User: The target is a bacterial large polyvalent protein-associated domain-containing protein: MFGAYKTKANKITGITWAEIGKKAMMHFKIIAARTKRRPYVRSAYFRKEKIFLELFWHHLYEKQNVRDKARRAKYFLCAIELIEHSRIAPTVKENPNRHGEMLYRFFGTAANGDAFVVQIKEVKRTGEKWLMSVFPKE

The starting antibody Fv, numbered sequentially along each chain, is: VH: EVQLVQSGAEVKKPGSSVKVSCKASGYTFTDYDMHWVRQAPGQGLEWIGEISPELGLTKYNQKFKDRATLTVDKSTSTAYMELSSLRSEDTAVYYCARNYDEPFLRVFGVWGQGTLVTVSS VL: DIQMTQSPSSVSASVGDRVTITCKASQSISSFLAWYQQKPGKSPKLLIYKAKILASGVPSRFSDSGSGTDFTLTISSLQPEDFATYFCQQYFSLPLTFGGGTKVEIK

Computed backbone of the complex, before any changes:
């Protein structure tokens, strides 16, 4: 029903959370250096609207399972490319756990063929959009 | 044991510059950001900026952007904060501080002992 | 910039008292708030981060509640070593900003 964006980017390489997280964080810091305030990228689907990135990192660091953190962080570059370039429509629903929020799920395929999901949160009152999560699709 | 040891107190004249050092030990220097925070006598805390040592990437509080320069020397695990065009209101204790737990979390669990900079004519 | 407003500016209390300090952000910071304790002539000490999590070695009498804009630090039973100045800090966005401080003094 919904298409998937095929990235040119590959998954970040590494074995441990320490290794993969450090590489992903380095890429994030390069992006953050381009902005004066809150780090963002502009979405192709949302007509160049800002998608703020720091919430993803806050949520990622809250997770207890280091394997889960590593698996998600491997897709960071793929997620950024998808946000910046994909015009493929996401699925949309209201956040069942938070009144006043919309959840957008974008589907992607990394260069090696592995499927992933990018979830963007919108705060309905302000229209602000945040990268909420990135995870492999089974 | 994680430690941050700062250079000693300084007395400066208005219009001059000061460079405060912060030597880190007990952890991998390039894994964590270094922050600089100041506290004027009897006052609250004010964030000056951060530096990411691996690539030398900096972010500054806009208030200090034109006067503060943050640098690192990876070979000695030392961070530096230089403040130019000093004024009397720059009189403060200057702290270096490192992220507490994870590299991204901008909360400060390790602080230097502080460096008093006094600016007077 | 996100402004952090702390109240009260000072409080006089006795050992054993329950002390409550409030911190208000000028816009939502979710749960990205930290609390610090500072004694005269010393560097600040981290007490709580993520508006809920005690830093290592911090006694359980320290707690925090709140999210969004309104946060409260509570000391459930004040001890002699707790007479100090307390600061909140937001780390939701740059620049990082601190509350003005609350001095907890012996009554």
């Amino acid at each position: 029903m919904f298409g998937a964006y095929k990235t040119k980017a590959n998954k970040i390489t590494g074995i441990t959370w320490a290794e993969i997280g450090k590489k992903a964080m380095m890429h994030f810091k390069i992006i953050a250096a381009r902005t004066k305030r809150r780090p963002y990228v502009r979405s192709a689907y949302f007509r160049k609207e800002k998608i703020f990135l720091e919430l993803f990192w806050h949520h990622l660091y809250e997770k207890q399972n280091v394997r889960d953190k590593a698996r998600r962080a491997k897709y960071f570059l793929c997620a950024i490319e998808l946000i910046e370039h994909s015009r493929i429509a996401p699925t949309v629903k209201e956040n069942p756990n938070r009144h006043g929020e919309m959840l957008y799920r974008f589907f992607g395929t990394a260069a090696n063929g592995d499927a992933f999901v990018v979830q963007i949160k919108e705060v309905k009152r302000t229209g602000e959009k945040w990268l909420m999560s990135v995870f492999p699709k089974e | 044991e994680v430690q941050l040891v700062q250079s000693g107190a300084e007395v400066k004249k208005p219009g001059s510059s000061v460079k405060v050092s912060c030597k880190a030990s007990g952890y991998t220097f390039t894994d964590y950001d270094m922050h600089w925070v100041r506290q004027a006598p009897g006052q609250g805390l004010e964030w000056i900026g951060e530096i990411s040592p691996e690539l030398g990437l900096t972010k500054y509080n806009q208030k200090f952007k034109d006067r503060a320069t943050l640098t690192v020397d990876k070979s000695t695990s030392t961070a530096y904060m230089e403040l130019s065009s000093l004024r009397s209101e720059d009189t403060a204790v200057y702290y270096c501080a490192r992220n507490y737990d994870e590299p991204f979390l901008r909360v400060f669990g390790v602080w230097g002992q502080g460096t008093l900079v006094t600016v007077s004519s | 910039d996100i402004q952090m407003t702390q109240s009260p500016s000072s409080v006089s209390a006795s050992v054993g008292d329950r002390v409550t300090i409030t911190c208000k952000a000028s816009q939502s910071i979710s749960s990205f708030l930290a609390w610090y304790q500072q004694k005269p002539g010393k560097s600040p000490k981290l007490l709580i981060y993520k508006a809920k999590i005690l830093a290592s070695g911090v006694p359980s009498r320290f707690s925090d509640s709140g999210s969004g804009t309104d946060f409260t630090l509570t000391i459930s039973s004040l001890q002699p070593e707790d007479f100090a100045t307390y600061f909140c800090q937001q780390y939701f966005s740059l620049p990082l900003t601190f509350g003005g401080g609350t001095k907890v003094e012996i009554k």

Reply: However plausible, the structures and binding effects here are computed, not measured.

User: Heavy-chain D33 (CDR-H1) forms a salt bridge with target K29, and heavy-chain P103 (CDR-H3) touches target Y61. How do D33W and P103L alter recognition?

Reply: Predicted recognition worsens, so the starting design remains the incumbent. In a different pose, W33 meets target A32 and A33, and L103 meets target W57 and H58. Losing the charge pair may contribute.

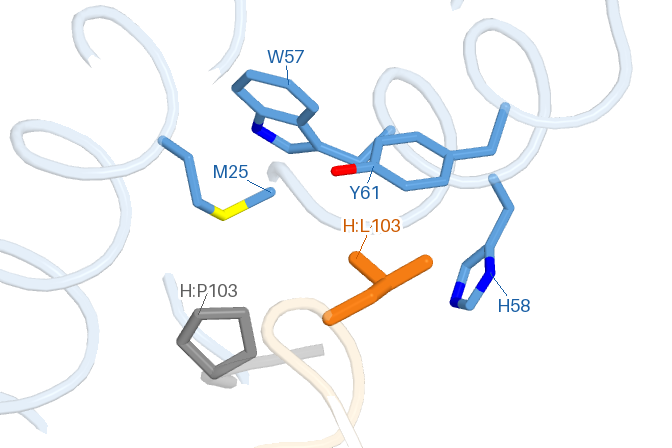
Heavy-chain P103L, old side chain in gray overlaid on new in orange, with target W57, H58 and Y61 in blue. The close-ups each come from a single predicted structure, whose polar contacts are dashed; only those that persist from model to model count as bonds in the text.

User: Heavy-chain F104 (CDR-H3) nestles among target M25, F28, W57, H58 and Y61; light-chain K50 (CDR-L2) pairs with target E62. Is F104T with K50H an upgrade?

Reply: No, a large predicted downgrade. No reliable pose emerges, plausibly because aromatic packing and a charge pair disappear together.

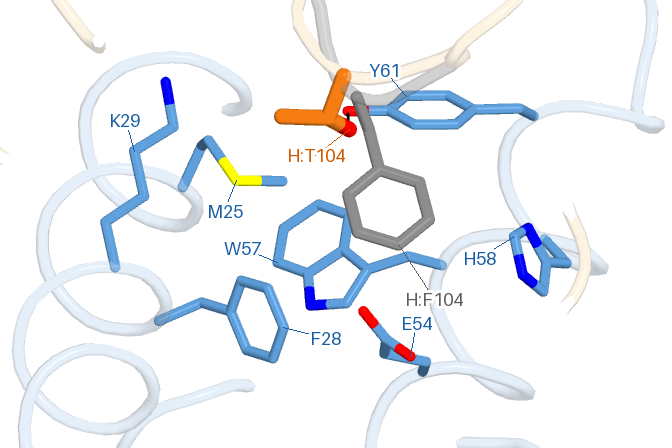
Heavy-chain F104T with target M25, F28 and W57.

User: In heavy-chain CDR-H2, S52 grazes target K29, L55 touches target M26 and I30, and L57 touches target K29 and A33. Say what S52D, L55V and L57V do to the interaction.

Reply: They greatly loosen the modelled interaction, leaving the pose uncertain. The shorter valines may not reach the target helix.

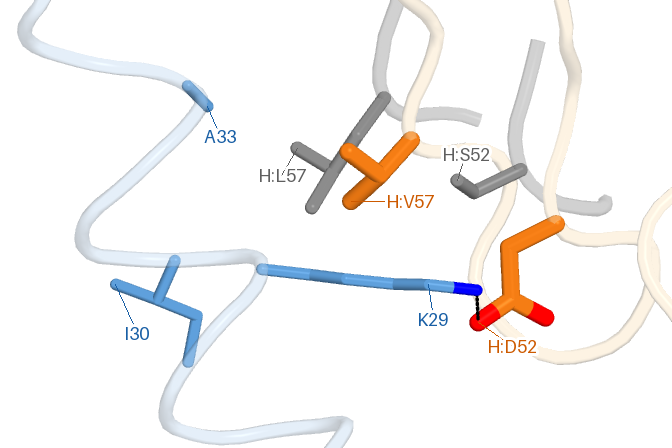
Heavy-chain L57V and S52D with target K29, I30 and A33.

User: Heavy-chain P103 touches target Y61; light-chain S30 (CDR-L1) has no stable partner. Is binding preserved, improved or reduced following P103Y and S30Y?

Reply: Improved in the prediction, making this the incumbent. Y103 still touches target Y61, while Y30 lies against target L55 and hydrogen-bonds to target K121. Tyrosine's longer reach probably helps.

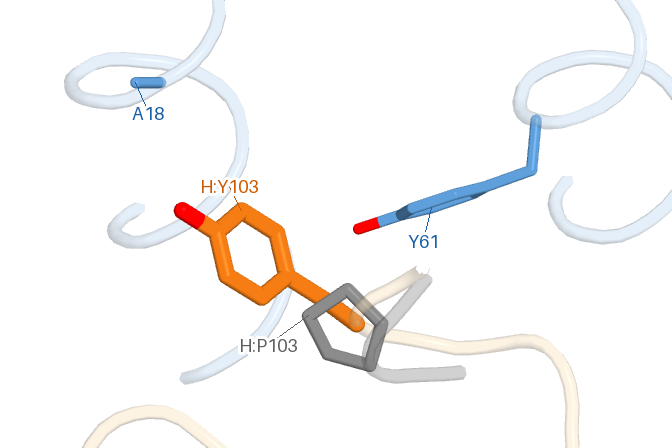
Heavy-chain P103Y with target A18 and Y61.

User: Heavy-chain S52 now hydrogen-bonds to target K29, and light-chain S31 (CDR-L1) to target E62. How do S52D and S31T alter recognition?

Reply: Computed recognition worsens. D52 forms a salt bridge with target K29, while T31 only brushes target E62. The bridge may not repay the cost of stripping water from aspartate.

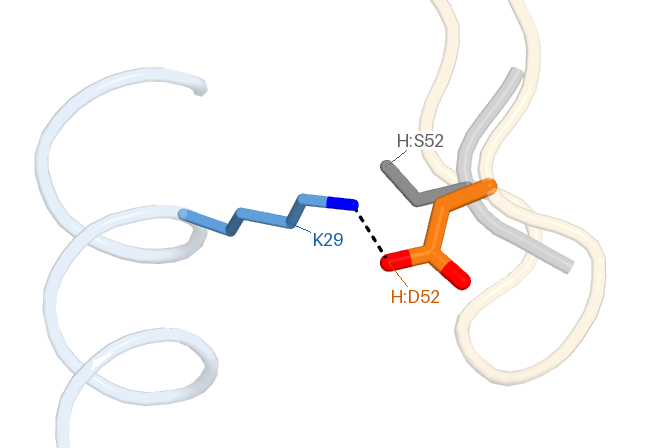
Heavy-chain S52D with target K29.

User: Heavy-chain L57 rests against target K29 and A33. Is L57I an upgrade alongside heavy-chain S52D and light-chain S31T?

Reply: No, a predicted downgrade. I57 keeps those contacts, D52 pairs with target K29, and T31 hydrogen-bonds to target E62, so the contacts don't explain the decline.

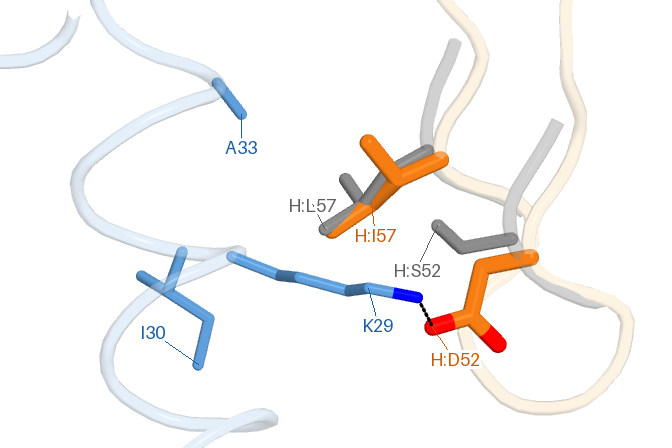
Heavy-chain L57I and S52D with target K29, I30 and A33.

User: Heavy-chain D101 (CDR-H3) makes no lasting contact; light-chain S31 hydrogen-bonds to target E62. What do D101I and S31T do to the interaction?

Reply: They tighten the modelled interaction, and both carry forward. I101 leans on target Y61, while T31 lets go of target E62. A hydrophobic side chain plausibly suits that ring better than an acid, though neither mutation is tested alone.

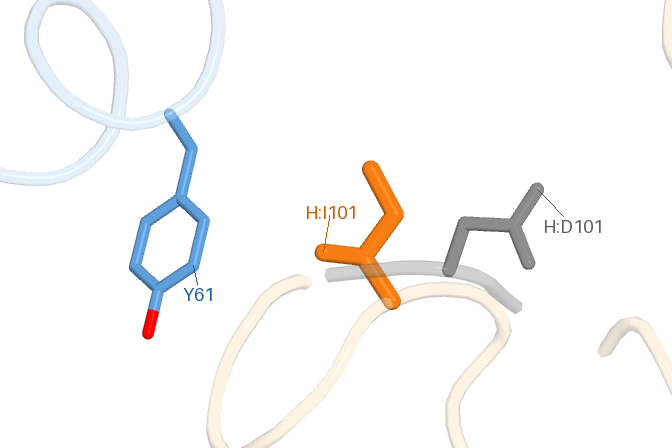
Heavy-chain D101I, overlaid, with target Y61.

User: Heavy-chain I101 touches target Y61; light-chain Y30 now hydrogen-bonds to target E128 and touches target W130. Is binding preserved, improved or reduced following I101S and Y30R?

Reply: Predicted binding is reduced. S101 loses contact and R30 approaches target K121, suggesting lost packing plus repulsion between positive charges.

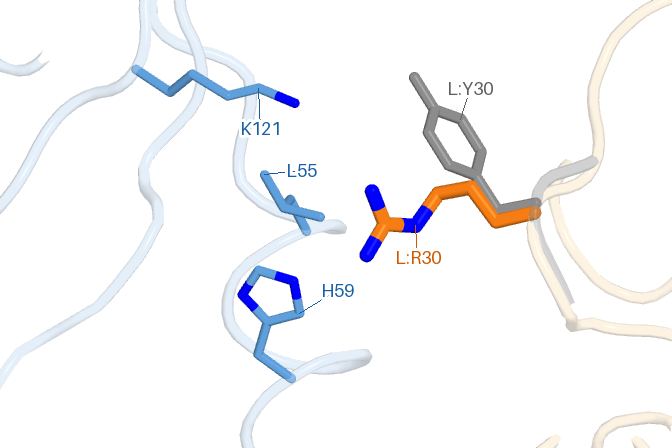
Light-chain Y30R, overlaid, with target L55, H59 and K121.

User: Heavy-chain Y103 contacts target K22, M25, M26 and K29; heavy-chain F104 covers the patch around target W57; light-chain F92 (CDR-L3) touches target R38 and W130. How do Y103D, F104Y and F92E alter recognition?

Reply: Predicted recognition worsens sharply, with no dependable pose. Two acids and an added hydroxyl probably suit these largely nonpolar contacts poorly.

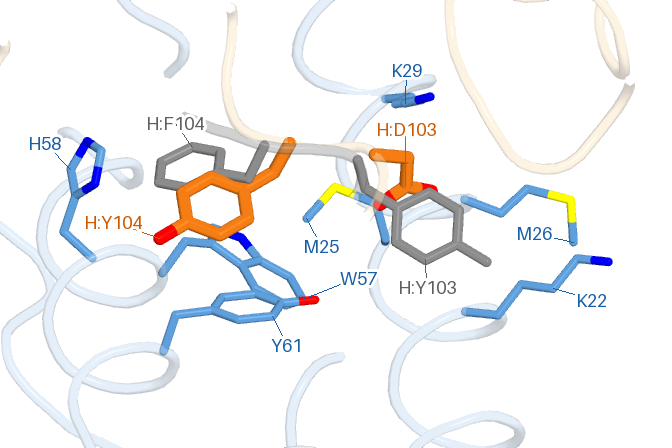
Heavy-chain F104Y and Y103D with target M25, M26 and W57.

User: Heavy-chain K59 (CDR-H2) hydrogen-bonds to the backbone of target A32 and T35; light-chain S93 (CDR-L3) touches target R38. Is K59V with S93R an upgrade?

Reply: No, a steep computed downgrade. V59 merely skims target K36 and R37, while R93 pairs with target E128 but presses against positive target R38. Lost hydrogen bonds and repulsion likely outweigh the new bridge.

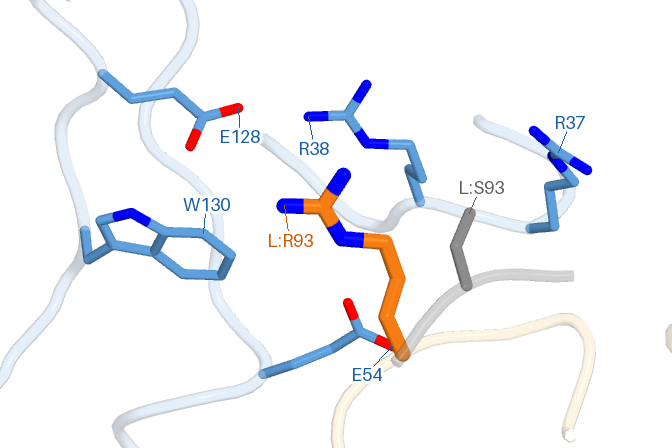
Light-chain S93R with target R38 and E128.

User: Heavy-chain L57 touches target K29 and A33, heavy-chain F104 covers the target's W57 patch, and heavy-chain R106 (CDR-H3) pairs with target E54. Say what L57K, F104L and R106Q do to the interaction.

Reply: They severely loosen the predicted interaction, and the pose is unresolved. Losing the ring and salt bridge, or placing lysine near target K29, could each hurt.

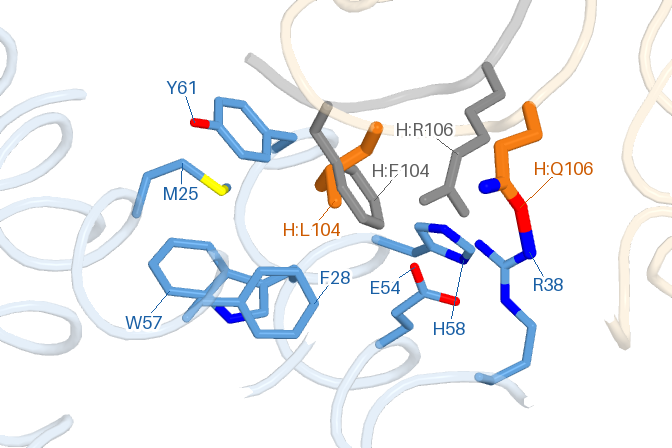
Heavy-chain F104L and R106Q with target F28, E54 and W57.

User: Heavy-chain R106 pairs with target E54, light-chain Y30 contacts target E128 and W130, and light-chain F92 touches target R38 and W130. Is binding preserved, improved or reduced following R106G, Y30T and F92R?

Reply: Greatly reduced, as modelled. G106 and T30 lack steady partners, and R92 moves to target H58. Giving up several anchors together is the likely cause.

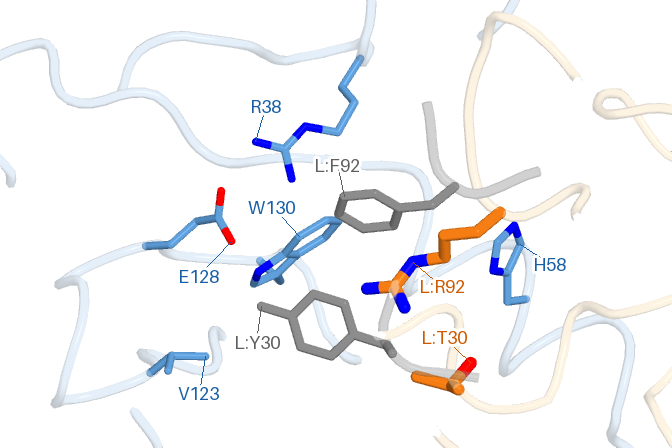
Light-chain F92R and Y30T with target R38, H58 and W130.

User: On the heavy chain, L57 touches target K29 and A33, N99 (CDR-H3) has no regular partner, and Y103 contacts target K22, M25, M26 and K29. How do L57I, N99T and Y103P alter recognition?

Reply: Predicted recognition improves, giving a new incumbent. The pose shifts: I57 meets target K29 and I30, heavy-chain E50 pairs with target K29, and T99 and P103 make no persistent contact. CDR-H3 may settle differently, but the credit cannot be divided.

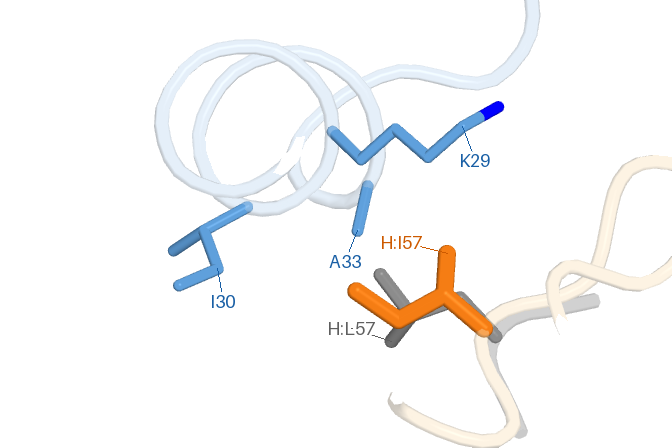
Heavy-chain L57I with target K29, I30 and A33.

User: Heavy-chain S52 hydrogen-bonds to target K29, light-chain Y30 contacts target L55 and K121, and light-chain T31 hydrogen-bonds to target E62. Are S52D, Y30D and T31D an upgrade?

Reply: No, more of a predicted sidegrade, so the incumbent stays. In a shifted pose, D52 pairs with target K29, D30 grazes target K121, and D31 disengages. New heavy-chain contacts with target A33 may offset the losses.

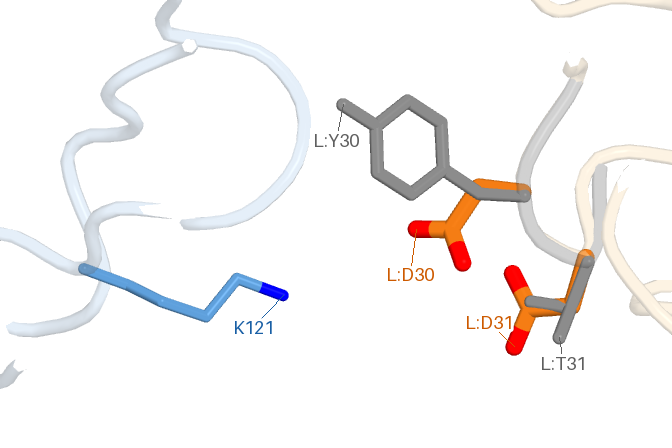
Light-chain Y30D and T31D, overlaid, with target K121.

User: Light-chain F92 lies against target H58 and W130, with a backbone hydrogen bond to the former. What does F92L do to the interaction?

Reply: It tightens the computed interaction, and this design becomes the incumbent. As the pose shifts, L92 meets target R38 and W130, and heavy-chain E102 hydrogen-bonds to target H58. A smaller hydrophobic residue may let the loops seat better.

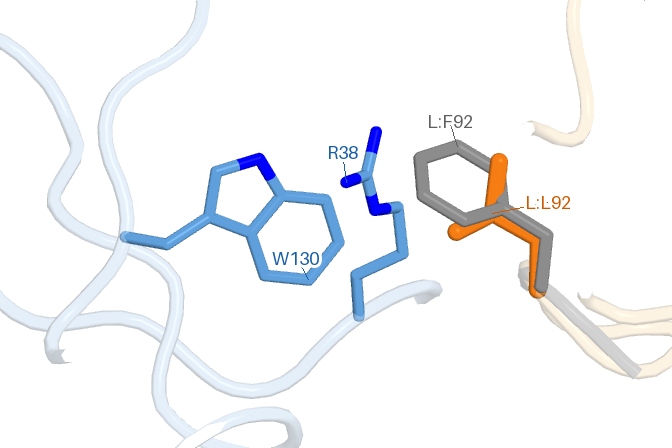
Light-chain F92L, overlaid, with target R38 and W130.

User: Light-chain L94 (CDR-L3) holds target R37 through packing and backbone hydrogen bonds. Is binding preserved, improved or reduced following L94Q?

Reply: Predicted binding is greatly reduced. Q94 touches target R37 and R38 and hydrogen-bonds to the former's backbone, but the pose shifts and heavy-chain E102 loses target H58. Leucine may keep the two backbones aligned.

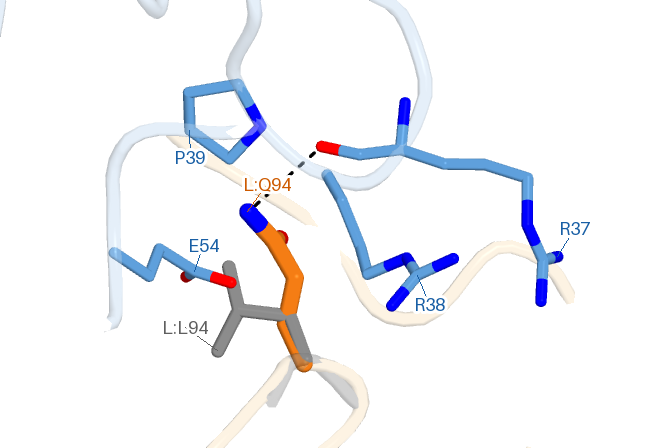
Light-chain L94Q, overlaid, with target R37 and R38.

User: Heavy-chain L105 (CDR-H3) touches target H58; light-chain Y30 contacts target V123, T126, E128 and W130. How do L105V and Y30A alter recognition?

Reply: Modelled recognition worsens. V105 still touches target H58, whereas A30 loses contact, so the missing tyrosine is the likelier cause.

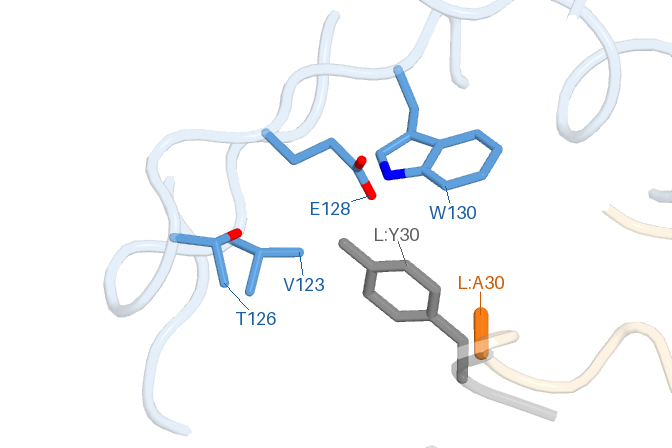
Light-chain Y30A with target V123, T126, E128 and W130.

User: Which design is best overall?

Reply: The incumbent, predicted to bind far better than the start, carries heavy-chain L57I, N99T and D101I with light-chain S30Y, S31T and F92L: VH: EVQLVQSGAEVKKPGSSVKVSCKASGYTFTDYDMHWVRQAPGQGLEWIGEISPELGITKYNQKFKDRATLTVDKSTSTAYMELSSLRSEDTAVYYCARTYIEPFLRVFGVWGQGTLVTVSS VL: DIQMTQSPSSVSASVGDRVTITCKASQSIYTFLAWYQQKPGKSPKLLIYKAKILASGVPSRFSDSGSGTDFTLTISSLQPEDFATYFCQQYLSLPLTFGGGTKVEIK

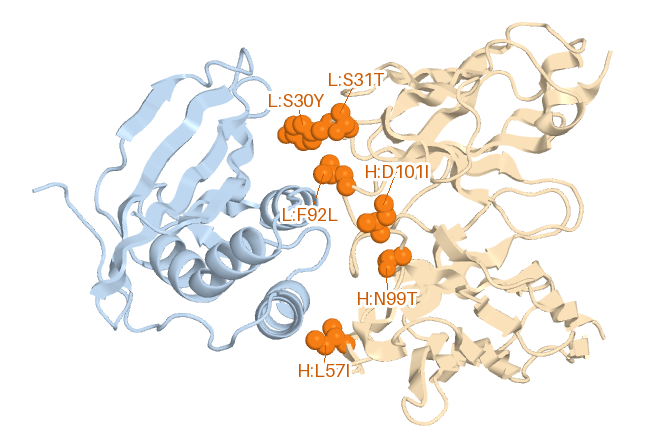
The final complex, target pale blue and binder pale orange, with side chains that differ from the start as orange spheres.

User: What does this target want from a binder?

Reply: The predictions favor hydrophobic packing on the target's helices, flanked by complementary charges. Heavy-chain F104 supplies a ring for target M25, F28 and W57, while heavy-chain L55 and I57 cover target M26, I30 and A33. Acidic heavy-chain D31 and D33 meet target K22 and K29, basic heavy-chain R106 and light-chain K50 meet target E54 and E62, and heavy-chain K59 donates hydrogen bonds to the target's backbone.

On the light chain, they favor tyrosine at 30 and leucine at 92 beside target W130, and leucine at 94 against target R37. Only those leucines are supported by single mutations; the other preferences are inferred from contacts and combinations.

They argue against replacing heavy-chain F104 or R106, shortening CDR-H2 side chains to valine, putting glutamine at light-chain 94, or adding positive charge beside target R38 or K121. A new salt bridge alone does not ensure a predicted gain.